# Nanobody mutations against a Knr4/Smi1-like protein

The target is a Knr4/Smi1-like domain-containing protein from Bacteroidota, and the sequence used here may represent a single domain of it. The site in question consists mostly of loops, bordered by strand and helix residues.

Target sequence: MNLLSQHLQFITKKSDHETLNKRFQTRYSYLPDDYLAFLKTYSLLTNQSDTTWFNSIADFNETNDENDFKWNEFEIQSLDAFDGDVEIEQEVKNFWNKHIPIILSVKKGYSYFAINVSEENFGKIYYGDEPEFEEAVLVSNSFTSFIEAIQNKSLKKEYLDLF

Starting binder, a nanobody (VHH) of 116 residues: QVQLVESGGGLVRTGGSLRLSCAASGSISRPIIVKWYRQAPGLQREWIATIGFRGLVEYASSVEGRFTGSRENEETVYLYLNNLEPEDTAVYYCEVEDPPLEASYWGQGTQVTVSS

The two are predicted to dock like this:
Amino acid sequence: MNLLSQHLQFITKKSDHETLNKRFQTRYSYLPDDYLAFLKTYSLLTNQSDTTWFNSIADFNETNDENDFKWNEFEIQSLDAFDGDVEIEQEVKNFWNKHIPIILSVKKGYSYFAINVSEENFGKIYYGDEPEFEEAVLVSNSFTSFIEAIQNKSLKKEYLDLF
Amino acid sequence: QVQLVESGGGLVRTGGSLRLSCAASGSISRPIIVKWYRQAPGLQREWIATIGFRGLVEYASSVEGRFTGSRENEETVYLYLNNLEPEDTAVYYCEVEDPPLEASYWGQGTQVTVSS
């Protein structure tokens, strides 16, 4: 369903047949079905100034050679900030092993929405921002509810303003 | 603080082409976001194109298919104006945003004049 392009003036391109590669699937073996179906719908889904975008399958597969701003950029930045502190680096990796960044934003500073893939919180949507990216807060109980909240503008205003 | 230089305007005949540039000066660690506007005498400023953070370009319907935007690097973008008509005569401005600072900057403008 192409709800976002109809209601929020996103720039979209429909996906064809790309699938998540083995490297990604080794790290994230199980995705919520609603999110996976959504991923297969769009190859591009971004706001008008391209400052807030959904990561695509191509982003996760790292087949977008032109952009050094990777799907996991905030994990990279956190690891760089704590280089040499093995305990904190492991905490950062543990966090991102459980959270797939589904939306990245540079519009009002660096921020993201992520879908949790741990058994305990499977499918829940979290928000985080710089400088402490891994101090995330719960936003929605599922990807579907999250998308509906964007469409209906029932999210917190600061989240809606990212789009 | 970012400073802007627009350039590339001039006088051309109907059907001609120009390349406008918008260049930011300063230490830029992230790609700038560039919005192009134009203003004809006595009219309101009109948005015509946005070159987004990752280089994706969106156009106003009035120029789509004739104008092409591109990113050269983090600090410089181009707007190619093709198949120009007299109604494209205007001062062309770029507005630059430097995310995540939420600040925007405007240039002085560059005149485009299209003669019949």
């Amino acid at each position: 369903m192409n709800l976002l392009s109809q209601h929020l003036q996103f720039i979209t391109k429909k996906s064809d047949h790309e699938t998540l590669n083995k490297r990604f699937q080794t790290r994230y073996s199980y995705l919520p079905d609603d999110y996976l179906a959504f991923l297969k719908t769009y190859s591009l889904l971004t706001n008008q100034s391209d400052t807030t975008w959904f990561n695509s399958i191509a982003d996760f597969n790292e087949t977008n050679d032109e952009n050094d701003f990777k799907w996991n950029e905030f994990e990279i930045q956190s690891l760089d900030a704590f280089d040499g502190d093995v305990e904190i680096e492991q905490e950062v990796k543990n966090f991102w092993n459980k959270h797939i960044p589904i939306i990245l934003s540079v519009k009002k500073g660096y921020s993201y929405f992520a879908i949790n893939v741990s058994e305990e919180n499977f499918g829940k949507i979290y928000y985080g921002d710089e400088p402490e990216f891994e101090e995330a807060v719960l936003v929605s109980n599922s990807f579907t509810s999250f998308i509906e909240a964007i469409q209906n503008k029932s999210l917190k205003k600061e989240y809606l303003d990212l789009f | 603080q970012v400073q802007l230089v627009e350039s590339g305007g001039g006088l051309v005949r109907t059907g001609g082409s120009l390349r406008l540039s918008c260049a930011a000066s300063g230490s830029i660690s992230r790609p700038i976001i560039v919005k192009w506007y134009r203003q004809a005498p006595g009219l309101q400023r009109e948005w015509i194109a946005t070159i987004g953070f990752r280089g994706l370009v969106e156009y106003a319907s009035s120029v789509e298919g004739r104008f092409t935007g591109s990113r050269e690097n983090e600090e410089t973008v181009y707007l190619y104006l093709n198949n120009l008509e007299p109604e494209d005569t205007a001062v062309y401005y770029c507005e630059v945003e430097d995310p995540p600072l939420e600040a925007s900057y405007w240039g002085q403008g560059t005149q485009v004049t299209v003669s019949s």

Residues are numbered sequentially along each chain, not by an antibody numbering scheme. All structures and outcomes here come from computation, and no affinity has been measured. Each trial mutates the running best and is compared with it. The starting design is the first running best, and the prediction cannot place it reliably on the target.

## Positions across the three CDRs

Trial 1 makes Arg54→Tyr in the binder's CDR2, where the arginine has no assignable target partner. With this mutation, the binder may well bind less avidly than the start, according to the prediction. Exchanging a flexible positive side chain for an aromatic one leaves the pose uncertain, so no contact explains the decline. The mutation is not kept.

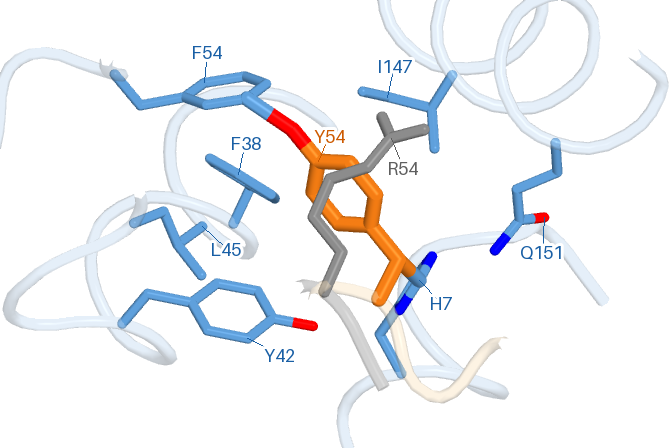
Arg54→Tyr near target Phe38, Tyr42, Leu45 and Phe54, with the old binder laid onto the new pose, the old side chain gray, the new one orange and target residues blue. Each close-up shows one of several predicted models, with close polar atoms joined by dashes; some don't hold up in repeat predictions, and the text doesn't count them.

Trial 2 replaces the same unplaced arginine through Arg54→Phe, which supplies a ring without a hydroxyl. Predicted binding deteriorates. The variant also lacks a dependable pose, and an aromatic ring at this position appears insufficient to anchor the starting design.

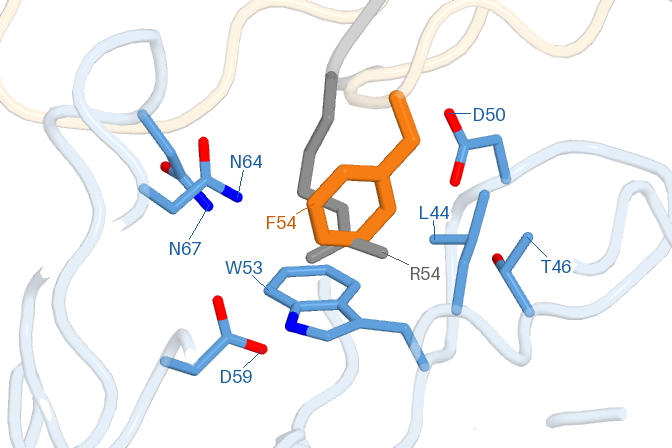
Arg54→Phe with target Leu44, Asp50, Trp53 and Asp59.

Trial 3 makes Ile33→Ser in CDR1, at another residue with no known contacts. The mutation is expected to leave the binder holding the target less tightly. Serine is smaller and more polar than isoleucine, but without a settled complex the loss cannot be traced to the interface.

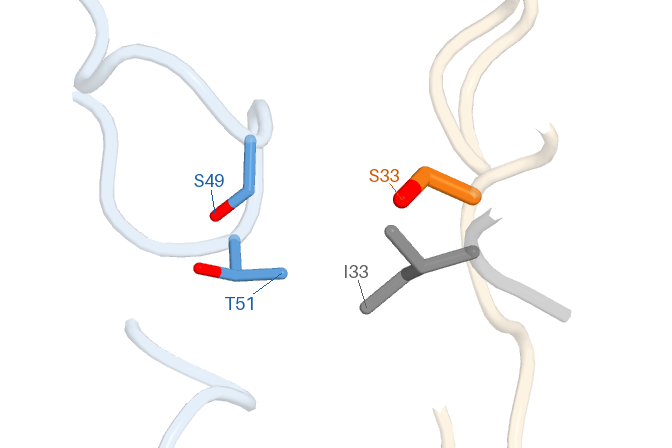
Ile33→Ser beside target Ser49 and Thr51.

Trial 4 combines Phe53→Pro + Glu102→Gly, in CDR2 and CDR3 respectively, neither of which has an established partner. Computed affinity goes down, and the placement stays unresolved. Proline removes a ring and a backbone NH, while glycine removes a charge and adds flexibility. This trial cannot separate their effects.

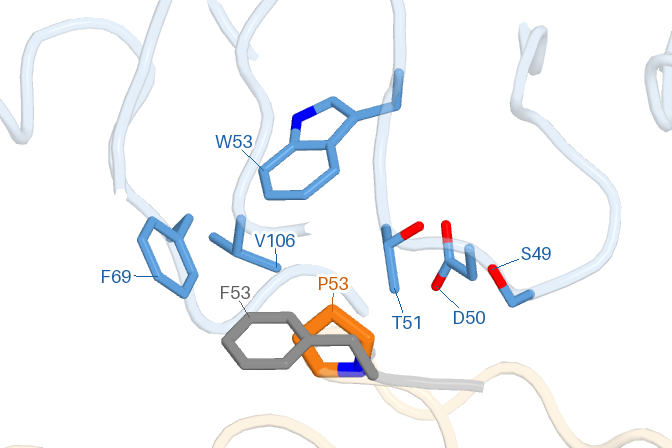
Phe53→Pro with target Asp50, Trp53, Phe69 and Val106.

Trial 5 tests Arg54→Thr, again at the CDR2 arginine whose contacts are undefined. The variant is predicted to bind worse. A short polar side chain yields no more definite a pose than the rings do, and the reason for the drop is unknown.

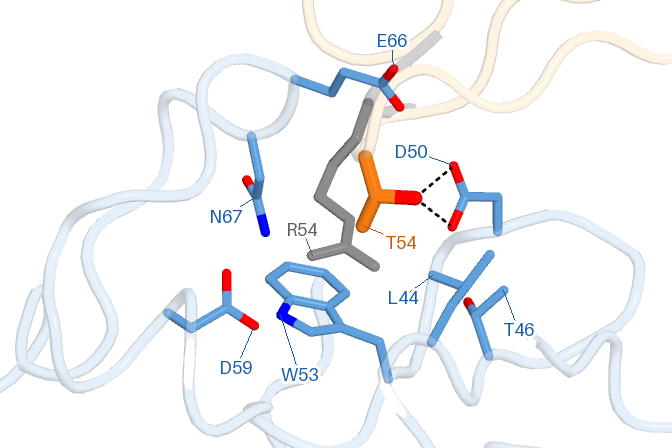
Arg54→Thr with target Leu44, Thr46, Asp50, Trp53 and Asp59.

Trial 6 makes Glu102→Gly alone, removing a CDR3 acid with no identified partner. The modelled binder may well engage the target less avidly, and its position remains uncertain. This mutation is therefore unfavorable by itself and may contribute to the result of trial 4, though the contacts offer no explanation.

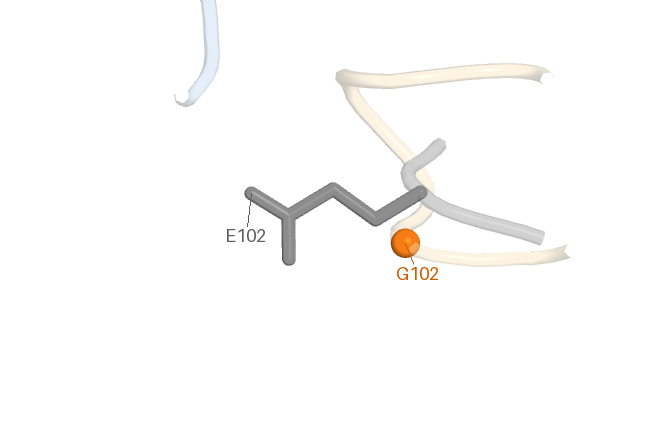
Glu102→Gly, with the old binder laid onto the new pose and no target residue near enough to draw.

Trial 7 makes Phe53→Tyr, adding a hydroxyl to a CDR2 ring not yet located on the target. The computed result is that binding deteriorates. No trustworthy pose emerges to show why so small a change matters. The starting design remains the running best.

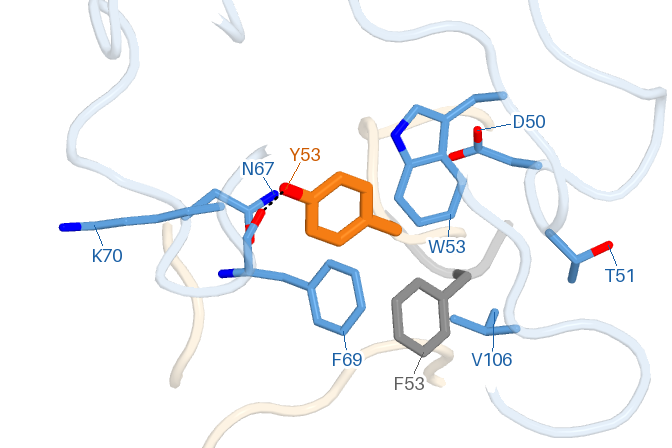
Phe53→Tyr among target Asp50, Thr51, Trp53, Phe69 and Val106.

Trial 8 pairs Pro31→Leu in CDR1 with a mutation already seen in CDR2, giving Pro31→Leu + Arg54→Tyr. Neither original residue has defined contacts. The pair is predicted to make binding far tighter, and the variant becomes the running best.

The complex now has a definite pose. Binder Tyr54 rests against target Leu44, Trp53 and Asp59, and hydrogen-bonds to Asp59. Its main chain also bonds to target Asp50, including a backbone-to-backbone link. Tyrosine suits such a mixed patch because it carries both a hydrophobic ring and a polar tip.

Binder Leu31 makes no lasting contact with the target. Since Arg54→Tyr alone is unfavorable in trial 1, Leu31 evidently matters, perhaps because losing the proline lets CDR1 take a shape compatible with this pose. Pro31→Leu is not tested alone, so the gain belongs to the pair.

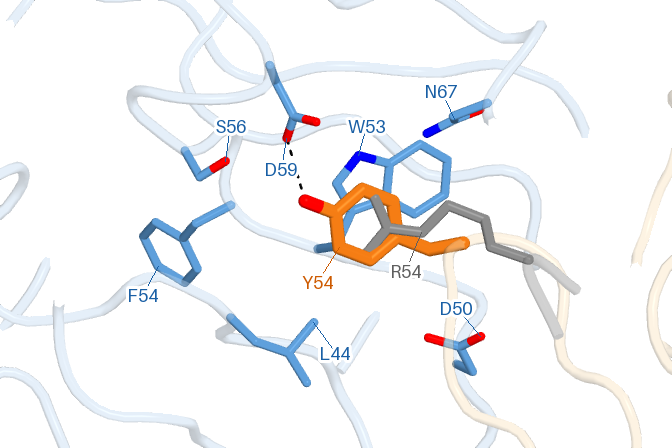
Arg54→Tyr with target Leu44, Asp50, Trp53 and Asp59.

## The target's Lys107 loop and Leu44 strand

Trial 9 makes Pro99→Ile in CDR3, where the proline only grazes target Lys107. The predicted affinity stays about level. Ile99 lies more fully against Lys107, but the neighboring binder Pro100 loses its contacts with target Lys107 and Lys108. The gain and loss plausibly cancel, and Pro99 is retained.

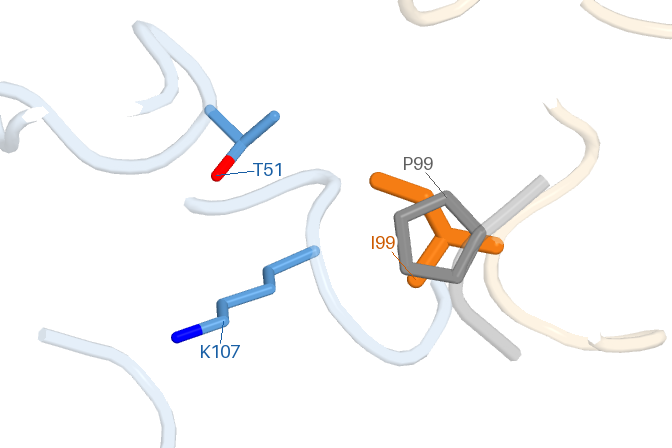
Pro99→Ile near target Thr51 and Lys107.

Trial 10 makes Gly55→Lys in CDR2, where the glycine's backbone hydrogen-bonds to target Asp50. The variant is expected to bind better and becomes the running best. Lys55 preserves that bond and adds side-chain contact with target Leu44. The likely benefit is that lysine's long aliphatic stem covers hydrophobic surface that glycine cannot reach. Its charge may also suit this acidic neighborhood, although no salt bridge is modelled.

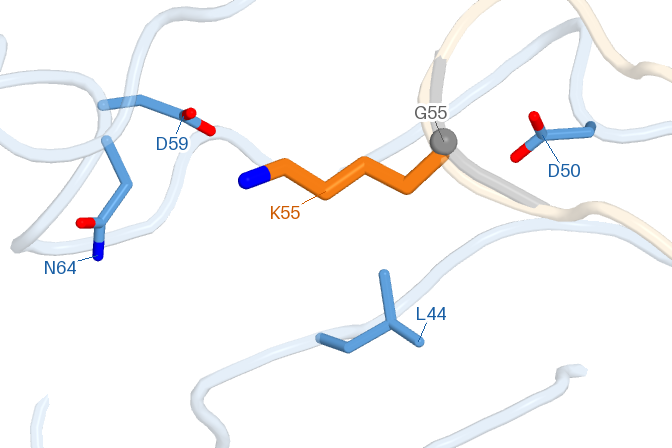
Gly55→Lys with target Leu44, Asp50, Asp59 and Asn64.

## CDR1 and its CDR2 neighbors

Trial 11 makes Ile32→Ser in CDR1, where the isoleucine leans on target Val106. With serine, the binder may well bind less avidly in the model. Ser32 keeps no consistent contact with the target, which suggests that a short polar side chain cannot replace the hydrophobic fit between isoleucine and valine. Ile32 stays.

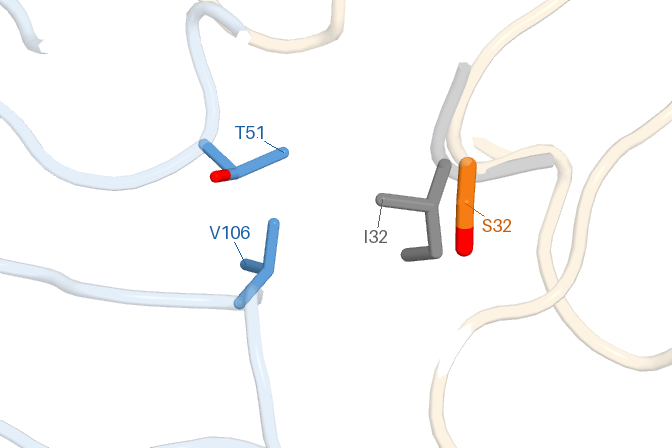
Ile32→Ser beside target Thr51 and Val106.

Trial 12 combines Arg30→Tyr + Tyr54→Arg. In CDR1, binder Arg30 lies against target Tyr110, hydrogen-bonds to it and forms a salt bridge with target Glu130. Binder Tyr54 holds the contacts with target Leu44, Asp50, Trp53 and Asp59 described above. Predicted binding deteriorates sharply, and the variant is dropped.

The binder can no longer be placed with confidence. Tyrosine at position 30 cannot form the salt bridge, and arginine at position 54 lacks the ring that fits against target Leu44 and Trp53. Either loss could be damaging, and their shares cannot be assigned.

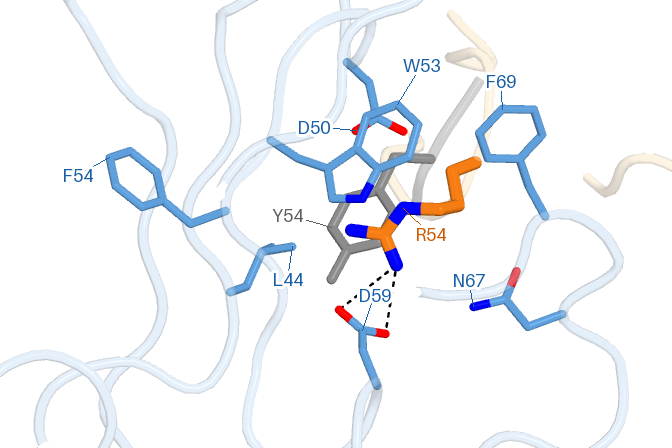
Tyr54→Arg with target Leu44, Asp50, Trp53 and Asp59.

Trial 13 makes Ile33→Tyr + Gly52→Asn. Binder Ile33 in CDR1 sits against target Thr51, while Gly52 in CDR2 just brushes target Asp50. Together, the mutations are expected to leave binding far weaker, and neither is kept. The pose again becomes indeterminate. Both replacements add bulk next to the same target loop, so crowding is a reasonable inference, as is a CDR2 backbone that needs glycine. Neither mutation is isolated.

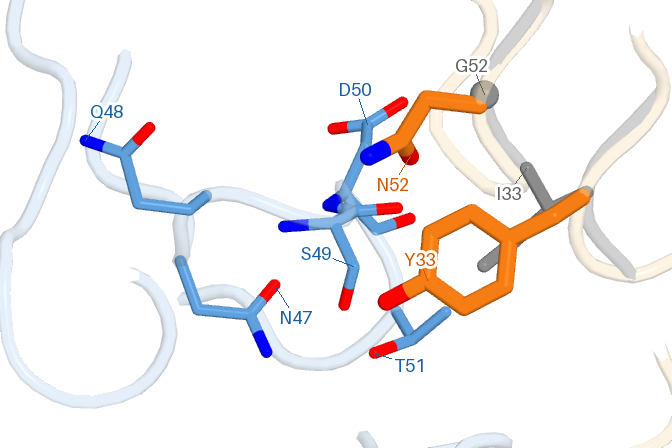
Ile33→Tyr + Gly52→Asn near target Asn47 through Thr51, with the variant laid onto the earlier design's pose.

## Backbone contacts in CDR3 and CDR2

Trial 14 makes Pro100→Lys in CDR3, where the proline contacts target Lys108. Computed affinity rises by a large margin, and the variant becomes the running best. Lys100 maintains the contact with Lys108 and gains a backbone-to-backbone hydrogen bond with target Lys107.

Charge complementarity is an unlikely explanation, since both partners are themselves lysines. Proline has no backbone NH and restricts the chain, so replacing it probably allows CDR3 to pair with the target's main chain. Whether other residues would serve as well as lysine is untested.

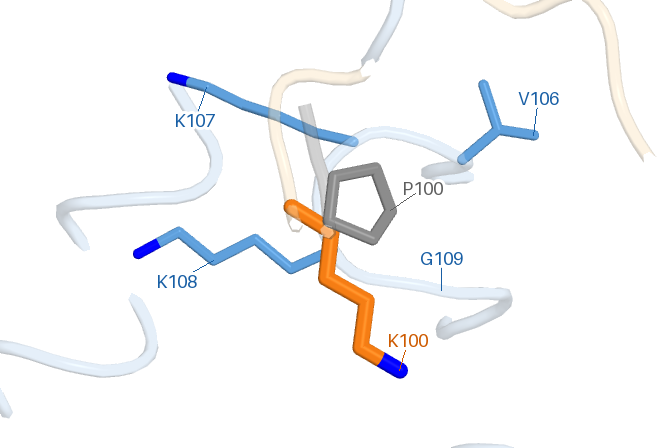
Pro100→Lys alongside target Val106, Lys107, Lys108 and Gly109.

Trial 15 combines Phe53→Gly + Leu56→Ile in CDR2. Binder Phe53 nestles among target Trp53, Phe69 and Val106, and binder Leu56 meets target Ile11, Thr46 and Asp50. Both also hydrogen-bond to Asp50 through their backbones. The variant is predicted to bind far worse and is not carried forward.

The bonds to Asp50 survive, and Ile56 reaches the same partners as leucine, but Gly53 loses all of the ring's hydrophobic contacts. The other loops also rearrange. Binder Arg30 gives up its hydrogen bond to target Tyr110 and its salt bridge to Glu130, and gains contact with Phe69. Binder Lys100 takes up a salt bridge with Glu130 and touches target Gly109, but loses its backbone bond to Lys107. The missing ring is the likelier cause, although the paired mutations leave this unproven.

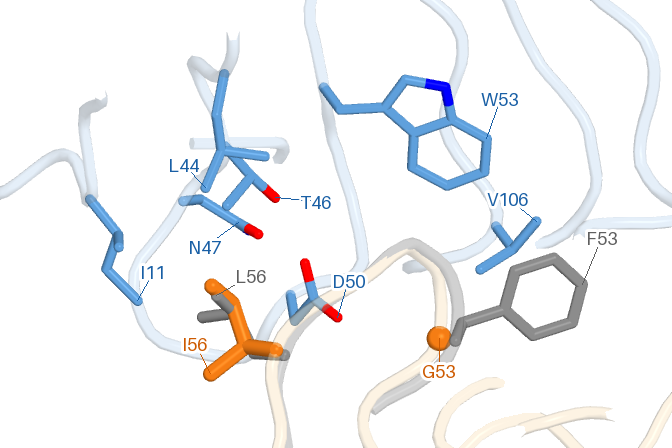
Phe53→Gly + Leu56→Ile with target Ile11, Thr46, Asp50, Trp53 and Val106.

## The assembled interface

The overall best is the design from trial 14, which carries Pro31→Leu + Arg54→Tyr + Gly55→Lys + Pro100→Lys. It is predicted to bind far better than the start, and its interface is modelled with confidence. Outside the CDRs, binder Glu74 touches target Phe69 but lies near the like-charged target Glu73, a possible repulsion that no trial examines.

Final sequence: QVQLVESGGGLVRTGGSLRLSCAASGSISRLIIVKWYRQAPGLQREWIATIGFYKLVEYASSVEGRFTGSRENEETVYLYLNNLEPEDTAVYYCEVEDPKLEASYWGQGTQVTVSS

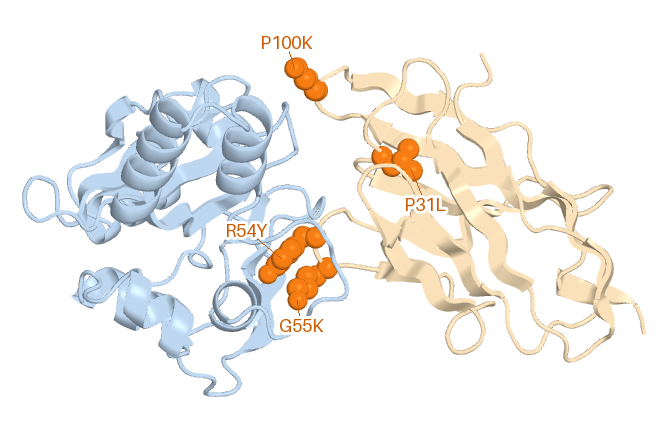
The final complex, with the target pale blue, the binder pale orange and side chains that differ from the start as orange spheres.

The predictions favor a CDR2 whose backbone, from position 53 to 56, hydrogen-bonds to target Asp50 while its side chains cover the surrounding hydrophobic surface. That means phenylalanine at 53 against target Trp53, Phe69 and Val106, and tyrosine at 54 against Leu44, Trp53 and Asp59, accompanied by leucine at 31. A long side chain such as lysine at 55 reaches target Leu44, and an aliphatic one at 56 meets Ile11 and Thr46.

On the flanks, the favored design has arginine at 30 for target Tyr110 and Glu130, and isoleucines at 32 and 33 for Val106 and Thr51. Lysine in place of proline at 100 allows backbone pairing with target Lys107, whereas isoleucine at 99 brings no net gain.

The predictions disfavor serine at 32 and, in the starting background, serine at 33, tyrosine at 53 and glycine at 102. With less certainty, because the mutations come in pairs, they also argue against removing the rings at 53 and 54, losing the charge at 30, or adding bulk at 33 and 52.